Tuning a minibinder against a galactose mutarotase-related enzyme

The target was a galactose mutarotase-related enzyme from Lactobacillaceae, possibly a single domain of it: MATVELKNKKISAVISLLGAEIQSVTRTDDGFDYIWNDTTGKYWGRHAPVLFPIIGQINQNTYYFDGNKYGLTQHGFLRDQTFEIVSQSQDAVVLKSAANADTKAKFPFDYQVTISYQLDDSALKVEFNVENLDQKTMYYSLGLHPGFNTTGDFANYRLKFDPAVTELENQEVDPAPLLSGKTHMVKLTNGEYALNHDKLDAGLIVFSAKGLKHVQLVSAEAKHAVELNLNDFPYFAIWSPEKKNADFVCVEPFNGLPDVYGDPEQLQDKKAVNTLAAGKTDVFGTEIKFS

The starting design was an 87-residue minibinder: MKKYIVMIFAEQRGASGFVIDGKSAVFDIEAKDDEEAKEKAIELGREVLEEARKKFPEADRVEVIIEFPNGSIRIDLDDEEEGEIEF

Folding the sequences together gives this model.
């Protein structure tokens, strides 16, 4: 597996050219690795995949566009595409992947996705550049699916928000793995959302990120924490493999959503789909702070 | 010879139906009739599952969709059974 290593005084990161996927982020001072790695093969074999052109599952693994049926498995294909290096330094890399015959058989658009990774102090900045190279409007979703290691009792972990909020809007998952199309408000305790495997064993939990700037993954009993910037993302999700009692949790900024349960849809009609006019580019990103 | 589009999805699923990991593939094939297309598509489905298991060994489902001008055939495969669904 071809990789790129980025390093500064505080942290180092390993990025795979396969899917432009973060493999590890390690502290220089104590060697702690924040990124999930499955040494057993029994939990989850990814680390921090980039999801494109869909997030989650679509109805019957199919959709329609321009009179034709197309198939995509959950989270799409970009995580399995090899990226090429555009530029690289000791603490930054720019990677790109363009449409090809295989991707067009599943998603009939000429596009280019460029992902920039930059270390800055103890943070990793991630920027997505989605370019529509086609002559028709492109409809897509893009998400980041980072798995963060937990230490000690998983039940000591919680999510904290900036600005502080008293409730979150849940996008209901039912029937799993699809959305019901309904939402409800989840009340927080002192502005925090407590994590435990009982909640996550019911499957993916999706919240609106509207009005949120940051989400922190913290534990009172753990030495290390993670904070993600959510400014550019309408939604975020949390997930850990069901009934595995795994020592990790994903905190996932989403620019898009899984399908609402029903029949296969026209691509342009999907809930939360992004619309990108011919020849245009969308730029958005996050910053992940490791403390 | 007739032309068919075959879509294949190889997946590992969790307890509630979430896909833990997955792979899809699309093939253009030629066959003399629908029965030969089905046989070729099933073999391709098994090959895609084998490739998927190299990355996620717990893959336990493969679905095959065969598309042609007047409809489609959907076949669910695993190591021990086969199924067929039409639109």
């Amino acid at each position: 597996m071809a990789t790129v290593e980025l390093k500064n005084k505080k942290i180092s990161a390993v990025i795979s050219l396969l899917g432009a996927e973060i493999q590890s982020v390690t502290r220089t001072d104590d060697g702690f690795d924040y990124i999930w790695n499955d040494t057993t093969g029994k939990y989850w074999g990814r680390h921090a995949p980039v999801l494109f052109p869909i997030i989650g599952q679509i109805n019957q693994n199919t959709y329609y566009f321009d009179g034709n049926k197309y198939g995509l498995t959950q989270h799409g294909f970009l995580r399995d595409q090899t990226f090429e290096i555009v530029s690289q330094s000791q603490d930054a890399v720019v990677l790109k992947s363009a449409a090809n015959a295989d991707t067009k058989a599943k998603f009939p658009f000429d596009y280019q996705v460029t992902i920039s990774y930059q270390l800055d102090d103890s943070a990793l900045k991630v920027e997505f550049n989605v370019e529509n190279l086609d002559q028709k409007t492109m409809y897509y979703s893009l998400g980041l699916h980072p798995g963060f290691n937990t230490t000690g009792d998983f039940a000591n972990y919680r999510l904290k928000f900036d600005p502080a909020v008293t409730e979150l809007e849940n996008q209901e998952v039912d029937p799993a793995p699809l959305l019901s199309g309904k939402t409800h408000m989840v009340k927080l305790t002192n502005g925090e959302y407590a994590l435990n495997h009982d909640k996550l064993d019911a499957g993916l939990i999706v919240f609106s990120a509207k009005g949120l700037k940051h989400v922190q993954l913290v534990s009172a009993e753990a030495k290390h924490a993670v904070e993600l910037n959510l400014n550019d993302f309408p939604y975020f999700a949390i997930w850990s493999p069901e009934k595995k009692n795994a020592d990790f949790v994903c905190v996932e900024p989403f620019n898009g959503l899984p399908d609402v349960y029903g029949d296969p849809e026209q691509l342009q009609d999907k809930k939360a789909v992004n619309t990108l006019a011919a020849g245009k580019t969308d730029v958005f990103g996050t910053e992940i702070k490791f403390s | 010879m007739k032309k068919y589009i075959v879509m294949i999805f190889a997946e590992q699923r969790g307890a509630s139906g979430f896909v833990i990991d997955g792979k899809s593939a699309v093939f253009d094939i030629e066959a003399k009739d629908d029965e030969e297309a089905k046989e070729k598509a099933i073999e391709l489905g098994r090959e895609v599952l084998e490739e998927a298991r190299k990355k996620f060994p717990e893959a336990d489902r493969v679905e095959v969709i065969i598309e042609f001008p007047n409809g489609s055939i959907r076949i669910d495969l695993d190591d021990e059974e086969e199924g067929e669904i039409e639109f």

The site consisted mostly of target loops, including Leu72 to Gln74 and those carrying Arg46, Asn61, Pro177 and Glu242, along with strand residues Lys69 to Gly71 and Trp239 and helical Ala105 and Lys106. The binder met it mainly with its first two strands and the loop between them. All structures and binding effects here are model predictions, not experimental findings. Each step mutated the parent sequence, meaning the best design up to that point, and was compared with it.

Step 1. Met7Phe, in the binder's first strand, was predicted to destabilize the complex. Methionine had rested against target Lys69 and Tyr70, and phenylalanine kept both while also reaching Gly71. The contacts did not explain the loss, though a rigid ring may fit this surface less comfortably than a flexible chain. Met7 stayed.

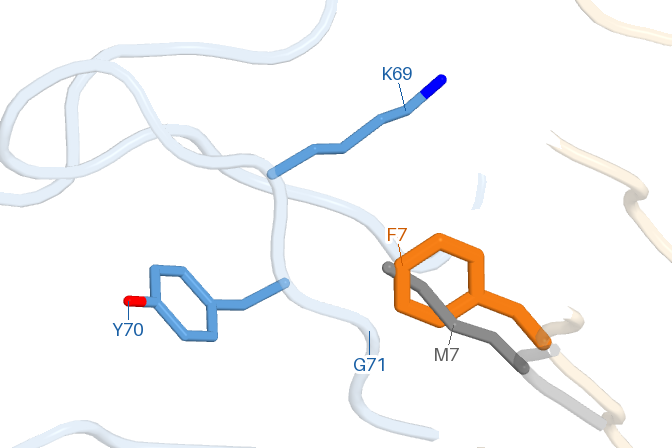
Met7Phe beside target Lys69, Tyr70 and Gly71, with the old side chain gray, the new one orange and target residues blue. Here and below, any dashes link polar atoms that lie close in one sampled model; only those that persist from model to model count as bonds in the text.

Step 2. Ser16Asp/Phe18Arg/Val26Ile/Asp76Glu was predicted to destabilize the complex greatly, and no reliable binding arrangement emerged. In the parent's loop, Ser16 hydrogen-bonded to target Glu242, and Phe18 lay on a largely nonpolar patch formed by Val173, Ala176, Pro177, Gly203 and Leu204. Val26 in the second strand leaned on target Ala105 and Lys106, while Asp76 made no lasting contact. Aspartate might repel Glu242, and arginine might suit the patch poorly, but this step could not separate their effects. None was kept.

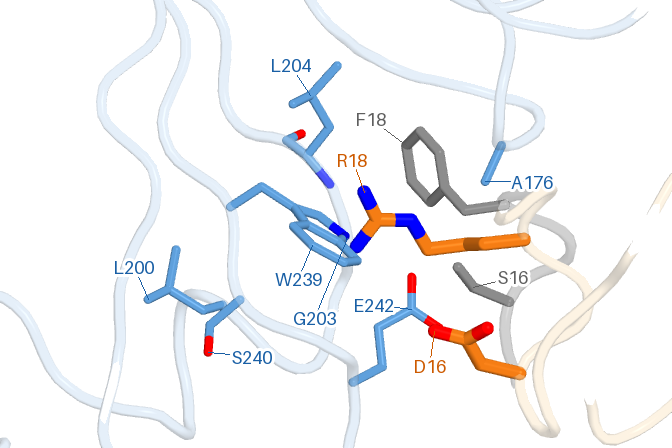
Phe18Arg and Ser16Asp laid onto the earlier pose, near target Ala176, Leu204, Trp239 and Glu242.

Step 3. For Arg74Ala, in the fourth strand, the prediction was a large destabilization. The arginine had only grazed target Gln60, and alanine made no persistent contact. So small a change at the interface did not account for the result; the arginine may have supported the binder's own fold. It was retained.

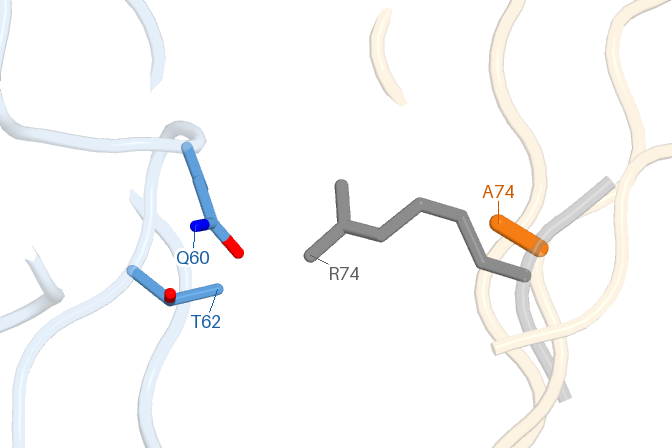
Arg74Ala with target Gln60 and Thr62.

Step 4. Glu67Leu, in the third strand, was predicted to stabilize the complex. Glutamate had lain against target Lys69 and formed a salt bridge with it, whereas leucine only brushed that lysine, so the contacts offered no clear reason for the gain. Exposed salt bridges often contribute little, and leucine generally favors strands more than glutamate does, which may have helped. This variant became the parent sequence.

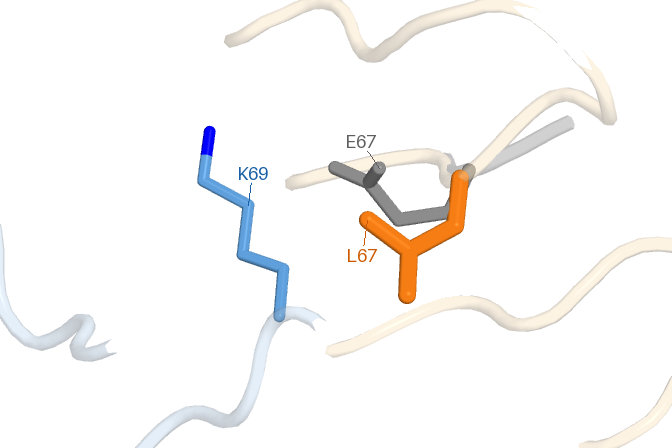
Glu67Leu next to target Lys69.

Step 5. Glu11Gly/Phe18Met/Ile20Val/Glu58Lys was predicted to be strongly destabilizing and could not be placed on the target with confidence. Glu11 in the first strand had hydrogen-bonded to target Asn61 and Thr73, which glycine has no side chain to do. Phe18 had covered the nonpolar patch, Ile20 in the second strand had touched target Trp239, and loop residue Glu58 had no regular partner. Lost hydrogen bonds and looser packing were both plausible causes. The parent stood.

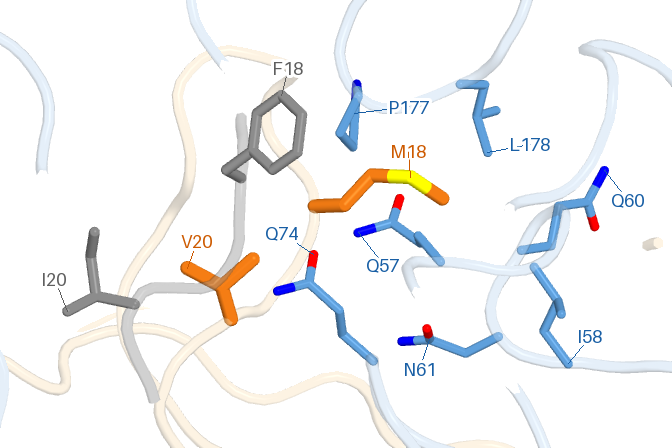
Phe18Met and Ile20Val superimposed on the earlier pose, with target residues including Gln57, Gln74 and Pro177.

Step 6. Phe18Arg, this time alone, was predicted to destabilize the complex severely. Arginine still lay along target Pro177 and Gly203, touched Ala176, hydrogen-bonded to the Ala202 backbone and formed a salt bridge with Glu242. However, it gave up phenylalanine's contacts with Val173 and Leu204. The new polar bonds probably could not repay the cost of drawing a charged group out of water beside a hydrophobic surface. Phe18 remained.

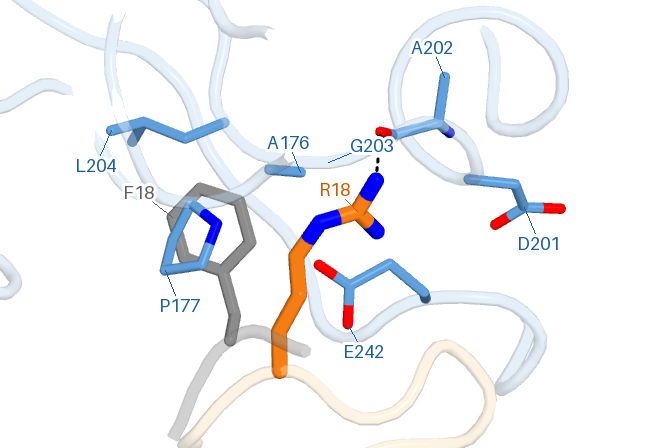
Phe18Arg among target Ala176, Pro177, Ala202, Gly203, Leu204 and Glu242.

Step 7. A large destabilization was predicted for Phe9Met/Glu11Asp/Ile20Leu/Glu63Ala, whose placement was uncertain. In the first strand, Phe9 had spread across target Asn61, Gly71, Leu72 and Thr73. Glu11 and third-strand Glu63 had both hydrogen-bonded to Asn61, and Ile20 had met Trp239. Removing the ring, shortening one acid and eliminating the other may together have loosened the hold around Asn61. The variant was discarded.

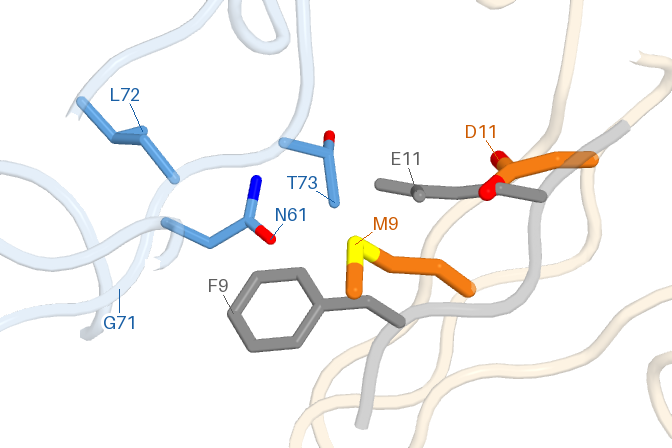
Phe9Met and Glu11Asp with target Asn61, Gly71, Leu72 and Thr73.

Step 8. Ala15Ser/Ser16Asp/Phe18Arg/Gly22Trp was predicted to destabilize the complex markedly, leaving no dependable model of binding. Ala15 and Ser16 had held target Glu242 through backbone hydrogen bonds, with Ala15 also touching Lys243. Gly22, in the second strand, had sat close to target Arg46, Thr73 and Arg79, where tryptophan might not fit. Since Phe18Arg was already costly alone, the other mutations could not be judged. The parent was unchanged.

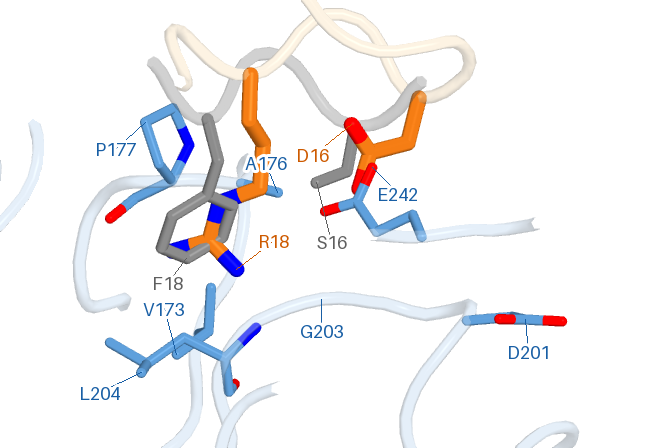
Phe18Arg and Ser16Asp overlaid on the earlier pose, near target Val173, Pro177, Leu204 and Glu242.

Step 9. With Phe9Ile/Ile20Val/Glu58Phe/Leu67Lys, the complex was predicted to be greatly destabilized, and its geometry was unreliable. Smaller side chains replaced the Phe9 ring over target Gly71 to Thr73 and the Ile20 that met Trp239. Position 67 gained a positive charge near target Lys69, while position 58 had been making no sustained contact. Poorer packing or charge repulsion could have contributed, and nothing was carried forward.

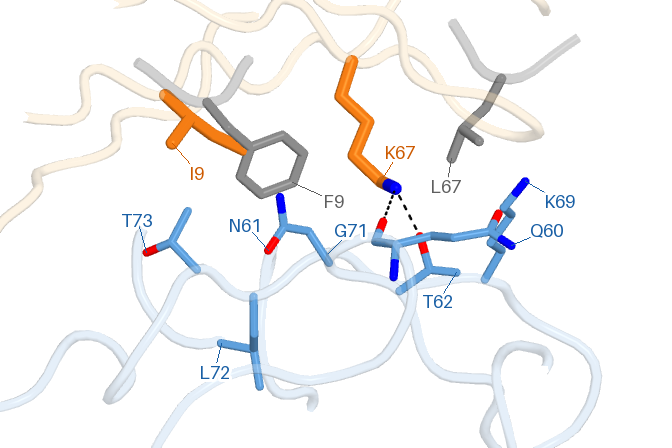
Phe9Ile and Leu67Lys with target residues including Asn61, Lys69, Leu72 and Thr73.

Step 10. Ala15Pro/Phe18Tyr/Ser24Asp/Gly83Lys was predicted to stabilize the complex. Tyr18 kept target Pro177 but left the rest of the nonpolar patch, lying against Gln74 and Trp239 and hydrogen-bonding to Gln74, His75 and His145. In the second strand, Ser24 had simply touched target Thr73; Asp24 added a hydrogen bond to its backbone, plus a backbone hydrogen bond, packing and a salt bridge with Lys106. Pro15 rested on target Glu242, giving up alanine's backbone bond and its Lys243 contact, but perhaps stiffening the loop. Position 83, in the fifth strand, had no steady partner before or after. No single mutation could be credited, and all four entered the parent sequence.

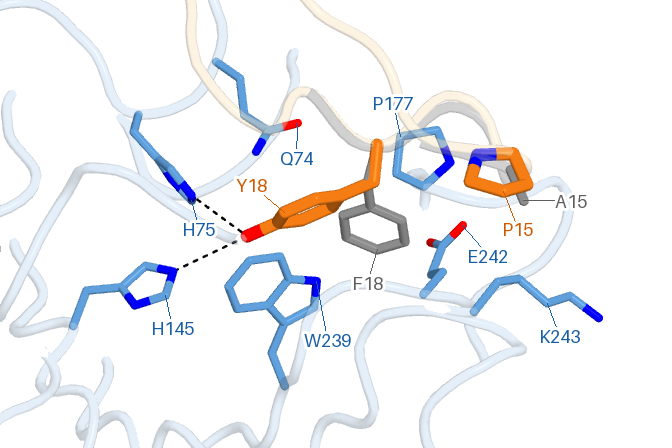
Phe18Tyr and Ala15Pro with target Gln74, His75, His145, Pro177, Trp239 and Glu242.

Step 11. Glu58Asn was predicted to leave the stability of the complex essentially unchanged. This loop position went from no lasting contact to a glancing one with target Gly41, consistent with a peripheral role. The parent kept Glu58.

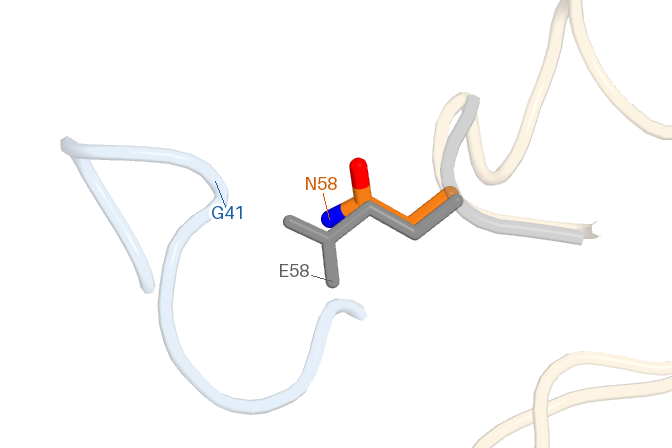
Glu58Asn near target Gly41.

Step 12. Tyr18Ala made little difference to predicted stability. Alanine retained only target Pro177, losing the hydrogen bonds to Gln74, His75 and His145 and the packing on Gln74 and Trp239. Elsewhere, binder Gly17 lost its backbone bond to target Gln57, and Ile20 came away from Trp239. The contacts did not explain this tolerance. Tyrosine's bonds may have roughly offset the cost of taking polar groups out of water, and the result cautioned against crediting it for step 10. Tyr18 stayed, since alanine offered no advantage.

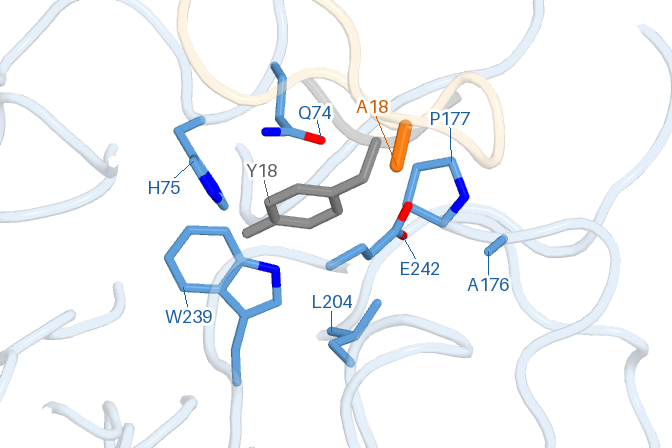
Tyr18Ala with target residues including Gln74, His75, Pro177 and Trp239.

Step 13. Glu11Tyr/Arg13Lys/Lys23Gln/Leu67Ile was predicted to destabilize the complex sharply and gave no trustworthy binding mode. Arg13 in the first strand and Lys23 in the second had only skimmed target Asn61 and Thr73, respectively, and Leu67 by now lay against Lys69. Replacing Glu11, which hydrogen-bonded to both Asn61 and Thr73, with a bulky ring was a plausible but unisolated cause. The variant was dropped.

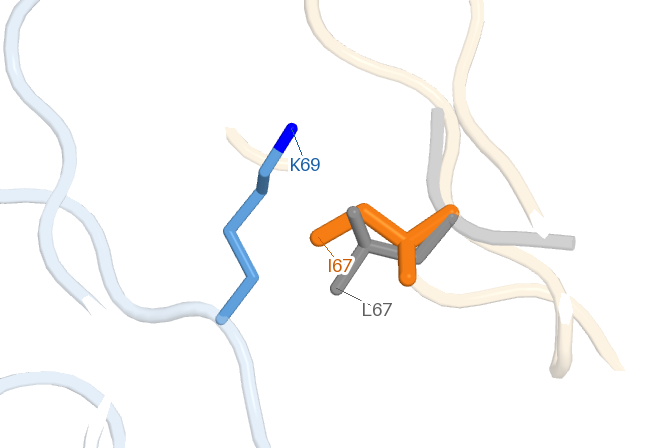
Leu67Ile placed on the earlier pose, beside target Lys69.

Step 14. Asp28Gln, in the second strand, was predicted to neither stabilize nor destabilize the complex appreciably. Neither side chain engaged the target consistently, so the charge there probably mattered little. Asp28 was kept.

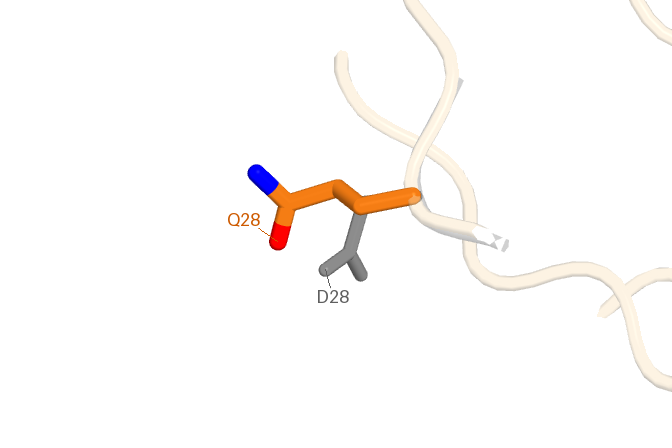
Asp28Gln, with no target residue close enough to be drawn.

Step 15. Met7Leu/Phe9Leu/Tyr18Phe/Asp21Asn was predicted to destabilize the complex substantially. The binder shifted: Leu7 moved from target Lys69 and Tyr70 to Gly71 and Leu72, Leu9 held only Thr73, and Phe18 returned to the nonpolar patch. In the second strand, Asp21's salt bridge with target Arg46 gave way to Asn21 hydrogen bonds with the Tyr43 and Gly45 backbones and packing on Trp44. Binder Glu11 lost its bonds to Asn61 and Thr73, and Asp24 traded its bond to the Thr73 backbone for another to that residue. New contacts, including binder Ile20 with target Pro241 and binder Phe56 with target Gly45, apparently did not compensate. The parent was retained.

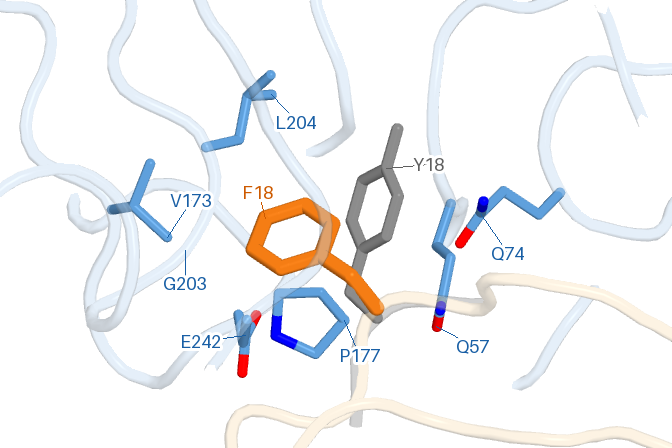
Tyr18Phe with target residues including Gln74, Val173, Pro177, Gly203 and Leu204.

The best design overall came from step 10 and carried Ala15Pro/Phe18Tyr/Ser24Asp/Glu67Leu/Gly83Lys. It was predicted to form a far more stable complex than the starting design, with a confidently modelled interface: MKKYIVMIFAEQRGPSGYVIDGKDAVFDIEAKDDEEAKEKAIELGREVLEEARKKFPEADRVEVIILFPNGSIRIDLDDEEEKEIEF

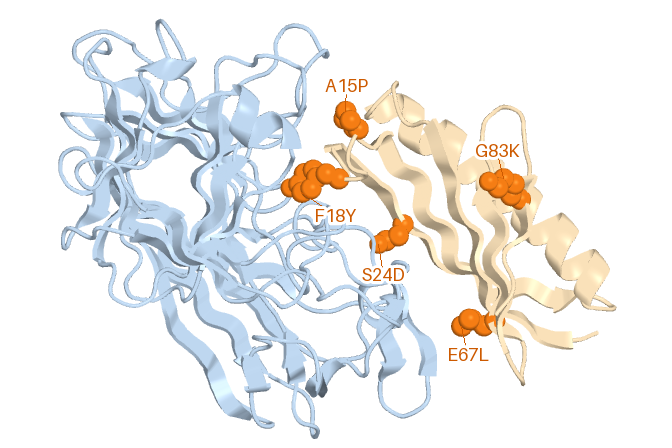
The final complex, with the target pale blue, the binder pale orange and side chains that differ from the start as orange spheres.

For this target, the predictions favored a binder with nonpolar side chains at the main packing sites: Met7 against target Lys69 and Tyr70, Phe9 over Gly71 to Thr73, Ile20 on Trp239 and Val26 on Ala105 and Lys106. The best design paired these with acids, placing Glu11 and Glu63 at target Asn61, Asp21 at Arg46 and Asp24 at Lys106. Its loop used Ser16 to hydrogen-bond to target Glu242, and the Gly17 and Val19 backbones to reach Gln57 and Gln74. Most of these preferences rested on contacts or combined mutations rather than individual tests.

Single mutations gave firmer guidance. The predictions favored leucine over glutamate at binder position 67, and an uncharged residue at 18, where tyrosine and alanine fared similarly. They argued against arginine at 18, phenylalanine at 7 and replacing binder Arg74 with alanine, while positions 28 and 58 tolerated neutral amides. Every variant that altered Phe9 or Glu11 fared much worse, always alongside other mutations, so the predictions favored leaving that pair intact.